Antibody variants against ribosomal protein uL24

A loop phenylalanine, with an aspartate beside it, was the most distinctive residue of this site on large ribosomal subunit protein uL24. Around it lay a mix of valines, leucines, acidic residues and arginines. All effects on binding described here, like the structures behind them, came from computational prediction, and none was measured at the bench.

Target sequence: MSKQPDKQRKSQRRAPLHERHKQVRATLSADLREEYGQRNVRVNAGDTVEVLRGDFAGEEGEVINVDLDKAVIHVEDVTLEKTDGEEVPRPLDTSNVRVTDLDLEDEKREARLESEDDSA

Starting antibody Fv: VH: QITLKESGPTLVKPTQTLTLTCTFSGFSLTKAFIGVSWIRQPPGKALEWLALITSRDNKYNNPSLKSRLTVTKDTSKNQVVLTMTNMDPVDTATYYCARKTLFIGYDYWGQGTLVTVSS VL: DIQMTQSPSSLSTSVGDRVTITCRASQGIIKNVAWYQQKPGKAPKLLIYEASSLQSGVASRFSGSGSGTDFTFTISSLQPEDVATYFCQQRYDGLSTFGQGTKLEIK

Antibody residues are marked heavy or light and numbered sequentially along each chain; unmarked residues belong to the target. Each candidate was made from the baseline, the best design up to that point, and compared with it.

Heavy K100A, in CDR-H3, gave a better predicted binder and became the baseline. The lysine had rested against D55 and F56 and formed a salt bridge with D55, whereas alanine only grazed them. Heavy L102 gained a backbone hydrogen bond to R90 and light I30 reached R53, although heavy F33 lost its backbone bond to E59. A small side chain may have let the loop settle in a way that outweighed the salt bridge.

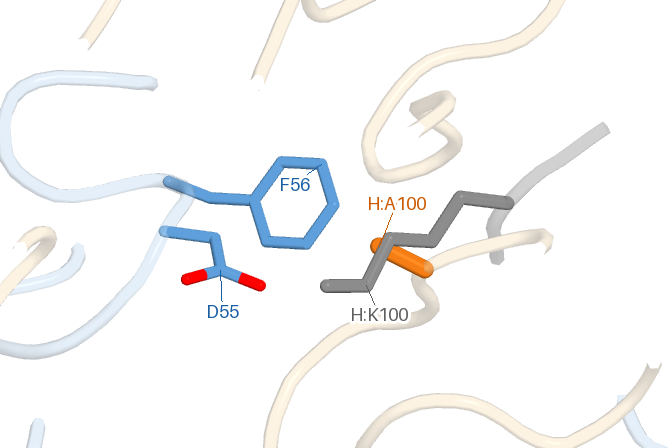
Heavy K100A is shown with the old side chain in gray, the new one in orange, and target D55 and F56 in blue. Throughout, dashed lines are the polar contacts of just the one model drawn; the text counts only contacts that most of the models share.

Light N32Y, in CDR-L1, left predicted binding about the same and was not kept. Tyrosine preserved the hydrogen bond to N96 and added contact with R53, but heavy F103 left V51, so gains and losses may have cancelled.

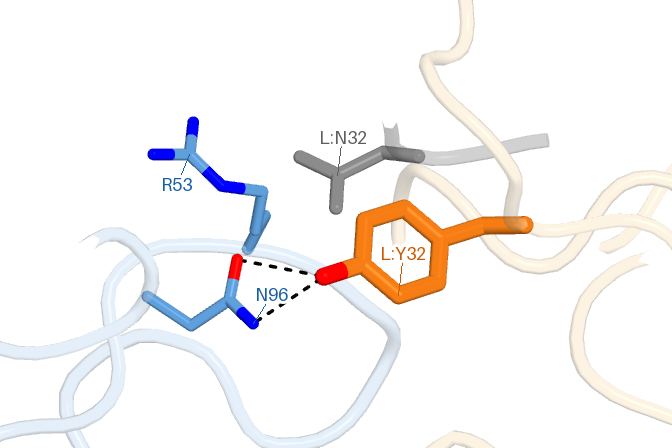
Light N32Y is shown beside target R53 and N96.

Heavy A100L + light Y49L made a far poorer predicted binder. Heavy L100 pressed against D55 and F56, and the backbone bond from heavy L102 to R90 disappeared. Light position 49, in the framework, hardly reached R90 with either side chain. Renewed bulk at heavy 100 seemed the likelier cause, though neither mutation was tried alone.

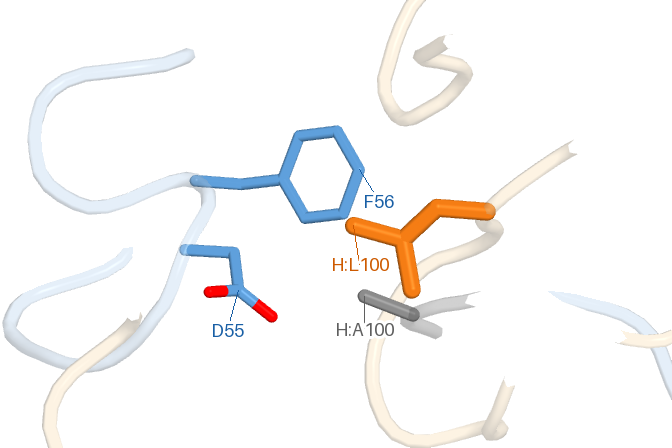
Heavy A100L is shown with target D55 and F56.

With heavy Y60F, in CDR-H2, predicted binding was essentially unchanged, and the baseline stood. Removing the hydroxyl loosened the contact with D55, which apparently contributed little.

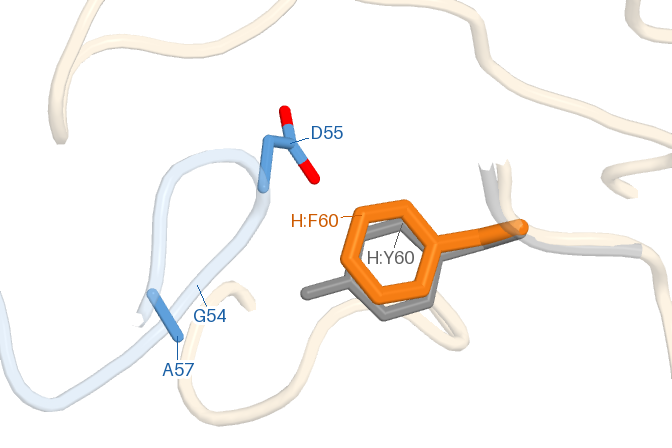
Heavy Y60F is shown near target G54, D55 and A57.

Heavy F33L + heavy F103S was a poorer predicted binder. In CDR-H1, heavy F33 had covered V51, F56, E59, E60, G61 and V78, of which leucine reached only F56 and E59. In CDR-H3, serine kept L92 and hydrogen-bonded to the P91 backbone but gave up V51 and N96. Losing the broad surface of either ring could have accounted for the decline.

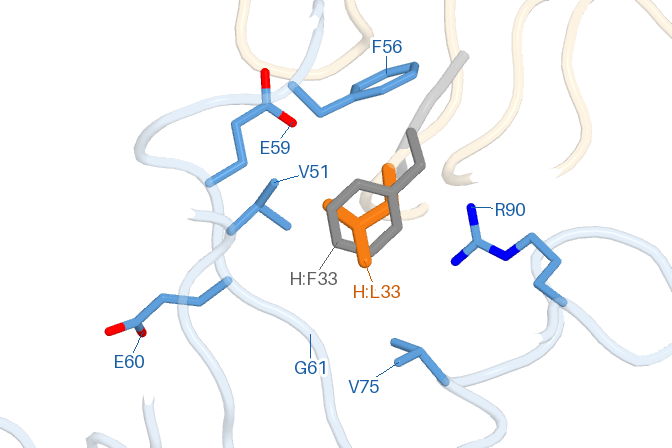
Heavy F33L is shown among target V51, F56, E59, E60 and G61.

Heavy N58V + heavy T101P also yielded a poorer predicted binder. Valine, in CDR-H2, could not replace the asparagine's hydrogen bond to the A57 backbone and made no lasting contact. Proline, like the threonine before it, only brushed F56. The lost bond or a stiffer CDR-H3 may have been responsible.

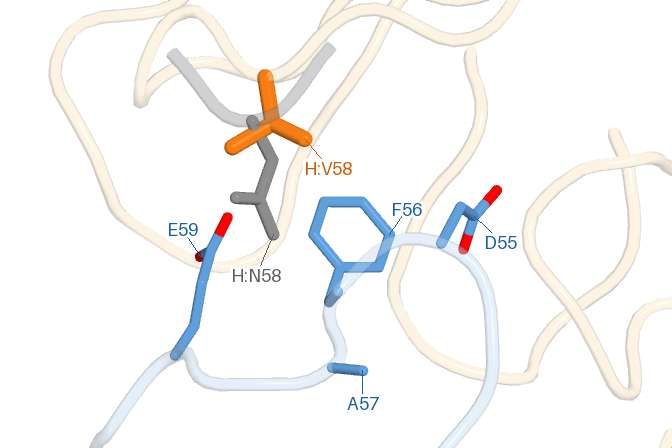
Heavy N58V is shown near target D55, F56, A57 and E59.

The candidate carrying heavy F33V + heavy Y60L was a poorer predicted binder. Valine held F56, E59 and V78 and made a backbone bond to E59, but no longer reached V51, E60 or G61. Leucine loosened the D55 contact. Because heavy Y60F had loosened it without penalty, suspicion fell more on heavy 33, though the pairing left this unproven.

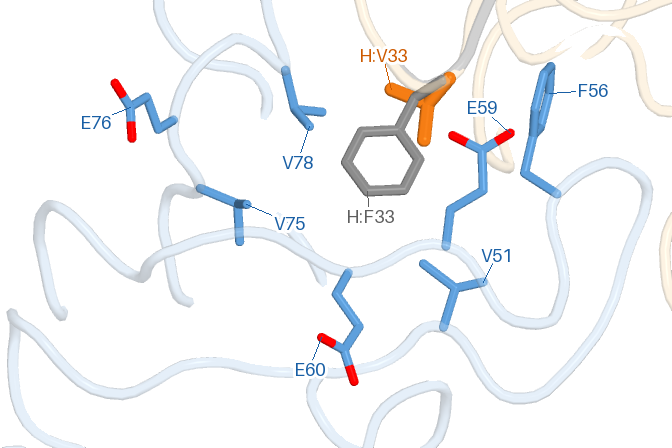
Heavy F33V is shown with target V51, F56, E59, E60 and V78.

Heavy T54R, in CDR-H2, was neither a better nor a poorer predicted binder and was set aside. Threonine had lain against F56 and hydrogen-bonded to E59. Arginine kept F56, formed a salt bridge with E59 and bonded to the D55 and A57 backbones. Meanwhile heavy F33 lost F56 and heavy N58 lost A57, so the longer side chain seemed to gain at its neighbours' expense.

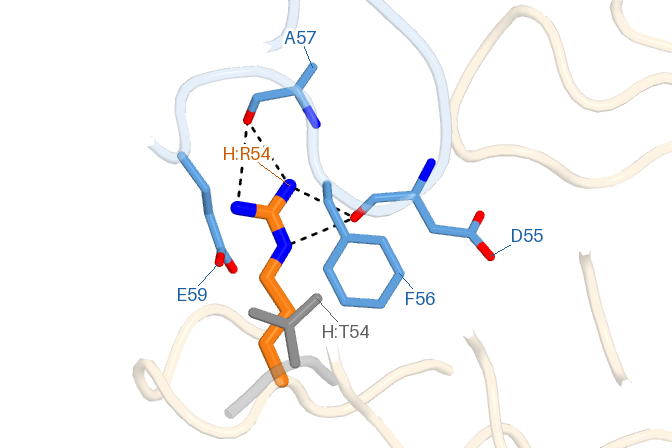
Heavy T54R is shown with target D55, F56, A57 and E59.

Heavy A100M + heavy I104E, both in CDR-H3, produced a poorer predicted binder. Methionine leaned on D55 and F56, and, as with lysine and leucine there, the bond from heavy L102 to R90 was absent. Glutamate exchanged the isoleucine's R90 contact for one with L80, a nonpolar partner ill suited to a charge. Either mutation could have hurt.

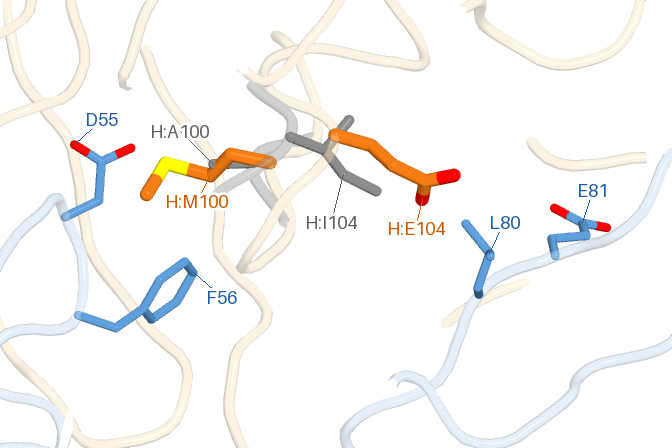
Heavy A100M + heavy I104E is shown near target D55, F56, L80 and E81, with the old binder laid onto the new pose.

Light N32H + light R91A gave a better predicted binder, and both mutations joined heavy K100A in the baseline. Histidine retained the hydrogen bond to N96 and lay against R53. Alanine, in CDR-L3, gave up the arginine's salt bridge with D55 and only skimmed G54. Elsewhere, heavy R99 paired with E81 and heavy F103 reached R53. Light N32Y had made similar contacts without benefit, hinting that removing the long arginine mattered, but the gain could be assigned only to the pair.

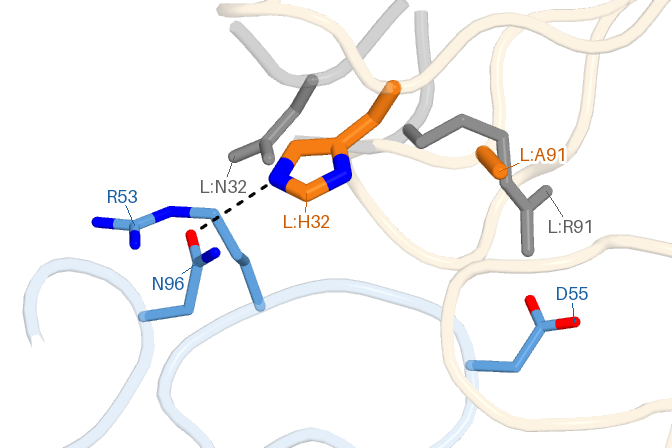
Light N32H + light R91A is shown with target R53, D55 and N96.

Heavy L102Y, in CDR-H3, was a far poorer predicted binder. Leucine had nestled among V51, F56, V78 and L92. Tyrosine kept V51, L92 and the backbone bond to R90, but traded F56 and V78 for packing against R90, and heavy A32 lost its backbone bond to D77. This hydrophobic patch probably could not accommodate a longer, rigid ring with a polar tip.

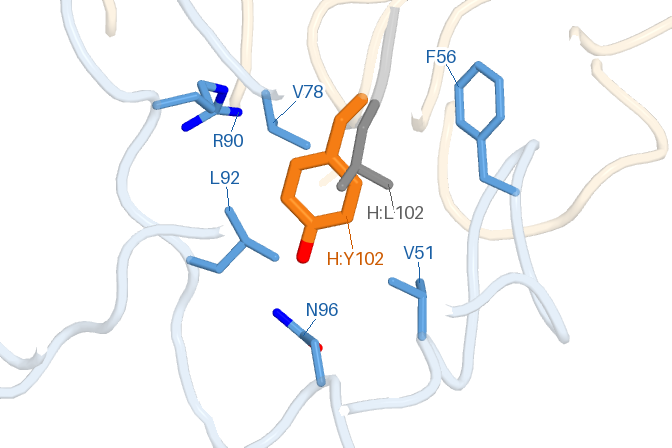
Heavy L102Y is shown among target V51, F56, V78, R90 and L92.

Heavy I104V + light I30E was a comparable predicted binder and was not adopted. The shorter valine drew back from R90, while glutamate in CDR-L1 kept the R53 contact and added a salt bridge to it. The two effects may have been small or may have offset each other.

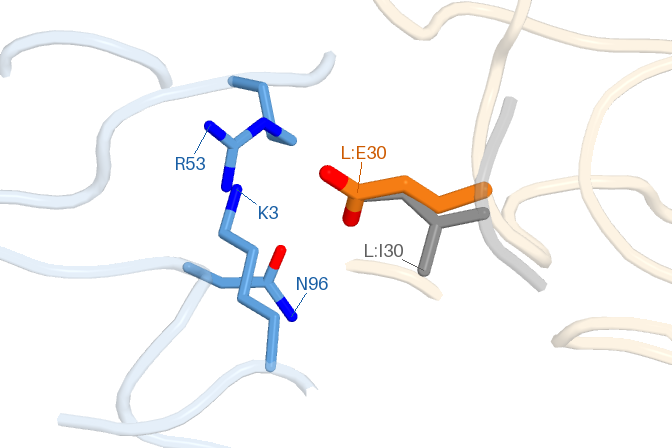
Light I30E is shown near target K3, R53 and N96.

Heavy N58S + heavy Y106R likewise left predicted binding about level, and the baseline stayed. Serine hydrogen-bonded to E59 as asparagine had. Arginine, in CDR-H3, turned a marginal D55 contact into a salt bridge, with no evident net reward, while heavy F103 slipped off V51.

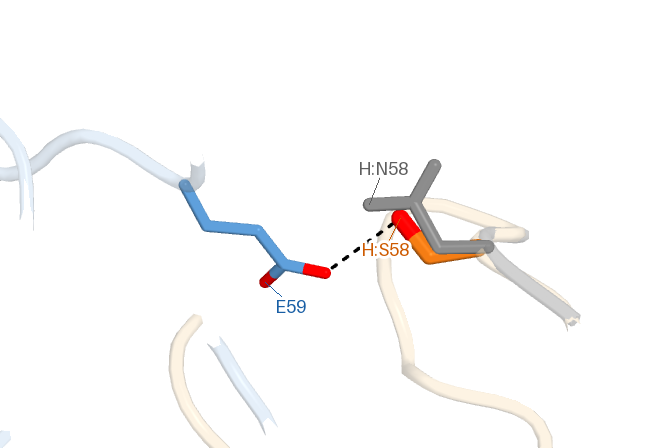
Heavy N58S is shown beside target E59.

Heavy F33I + light Y92E made a far poorer predicted binder. In the baseline, heavy F33 had spanned the patch around F56, and light Y92 in CDR-L3 had rested on R53 while its backbone bonded to that of G54. The candidate could not be placed reliably on the target, so no new contacts were available to explain the result or apportion it between the lost rings.

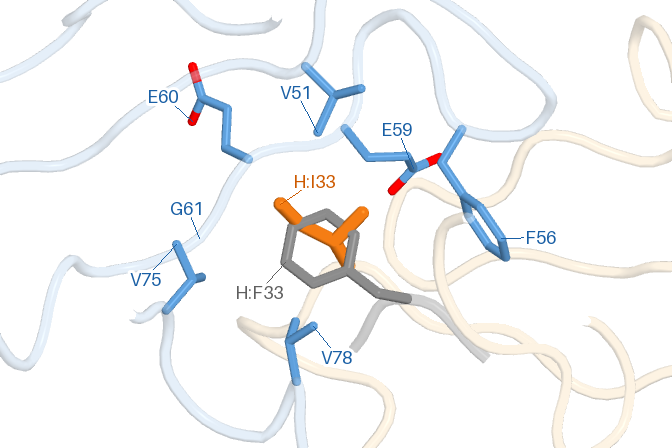
Heavy F33I is shown with target V51, F56, E59, E60, G61 and V78.

Heavy A32H, in CDR-H1, made no appreciable difference to predicted binding and was not retained. The backbone bond to D77 survived and histidine added packing on that residue, suggesting that the position had room to spare.

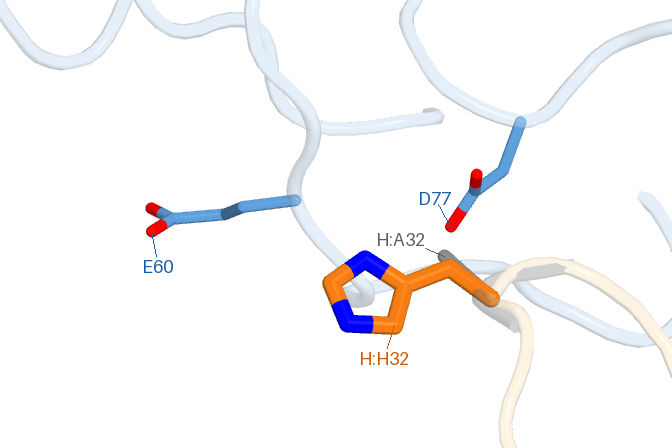
Heavy A32H is shown near target E60 and D77.

With heavy F33Y + light I30Y, the antibody became a poorer predicted binder. Heavy Y33 hydrogen-bonded to the E60 and G61 backbones and touched D77 but lost V51 and E59, while heavy K31 and heavy A32 let go of D77. Light Y30 left R53 for packing and a hydrogen bond with D93. Either tyrosine may have found its new partners by displacing its loop.

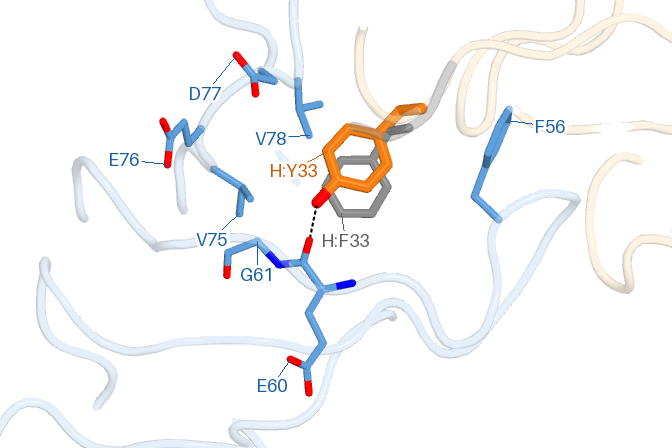
Heavy F33Y is shown among target F56, E60, G61, D77 and V78.

Heavy G35V + heavy A100R was a far poorer predicted binder. Valine, in CDR-H1, pressed on F56, which glycine had scarcely reached, and arginine swapped the alanine's F56 contact for a salt bridge with D55. Further salt bridges appeared elsewhere, but heavy T54 lost F56 and heavy A32 lost its bond to D77. Crowding around F56, from either mutation or both, was a plausible cause.

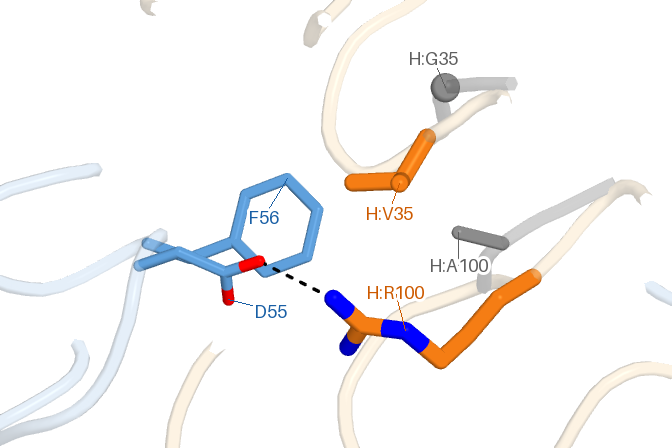
Heavy G35V + heavy A100R is shown with target D55 and F56, with the old binder laid onto the new pose.

The best design overall carried heavy K100A + light N32H + light R91A. It was a far better predicted binder than the start, and its interface was modelled with confidence.

Final sequence: VH: QITLKESGPTLVKPTQTLTLTCTFSGFSLTKAFIGVSWIRQPPGKALEWLALITSRDNKYNNPSLKSRLTVTKDTSKNQVVLTMTNMDPVDTATYYCARATLFIGYDYWGQGTLVTVSS VL: DIQMTQSPSSLSTSVGDRVTITCRASQGIIKHVAWYQQKPGKAPKLLIYEASSLQSGVASRFSGSGSGTDFTFTISSLQPEDVATYFCQQAYDGLSTFGQGTKLEIK

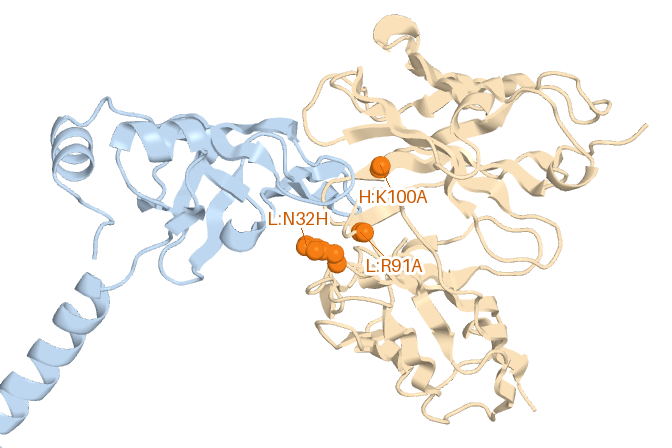
The whole final complex is shown with the target in pale blue, the binder in pale orange, and side chains that differ from the start as orange spheres.

The predictions favored a close hydrophobic fit over V51, F56, V78 and L92, carried by phenylalanine at heavy 33, leucine at heavy 102 and phenylalanine at heavy 103. The preference for leucine over tyrosine was tested directly, whereas the phenylalanines were replaced only in paired mutations, always with poorer results. Heavy 100 did best as a small alanine, and light H32 with light A91 was favored as a pair. Around this core, light I30, light H32 and light Y92 met R53, heavy T54 and heavy N58 offered hydrogen bonds to E59, and the backbones of heavy A32 and heavy L102 bonded to D77 and R90. Heavy 32, 54 and 60 each tolerated a substitution.

The predictions argued against long side chains at heavy 100, tyrosine at heavy 102, and smaller or more polar replacements for heavy F33. They also gave no reason to chase the charge on D55: both improvements removed a salt bridge to it, and neither candidate that added one was a better predicted binder.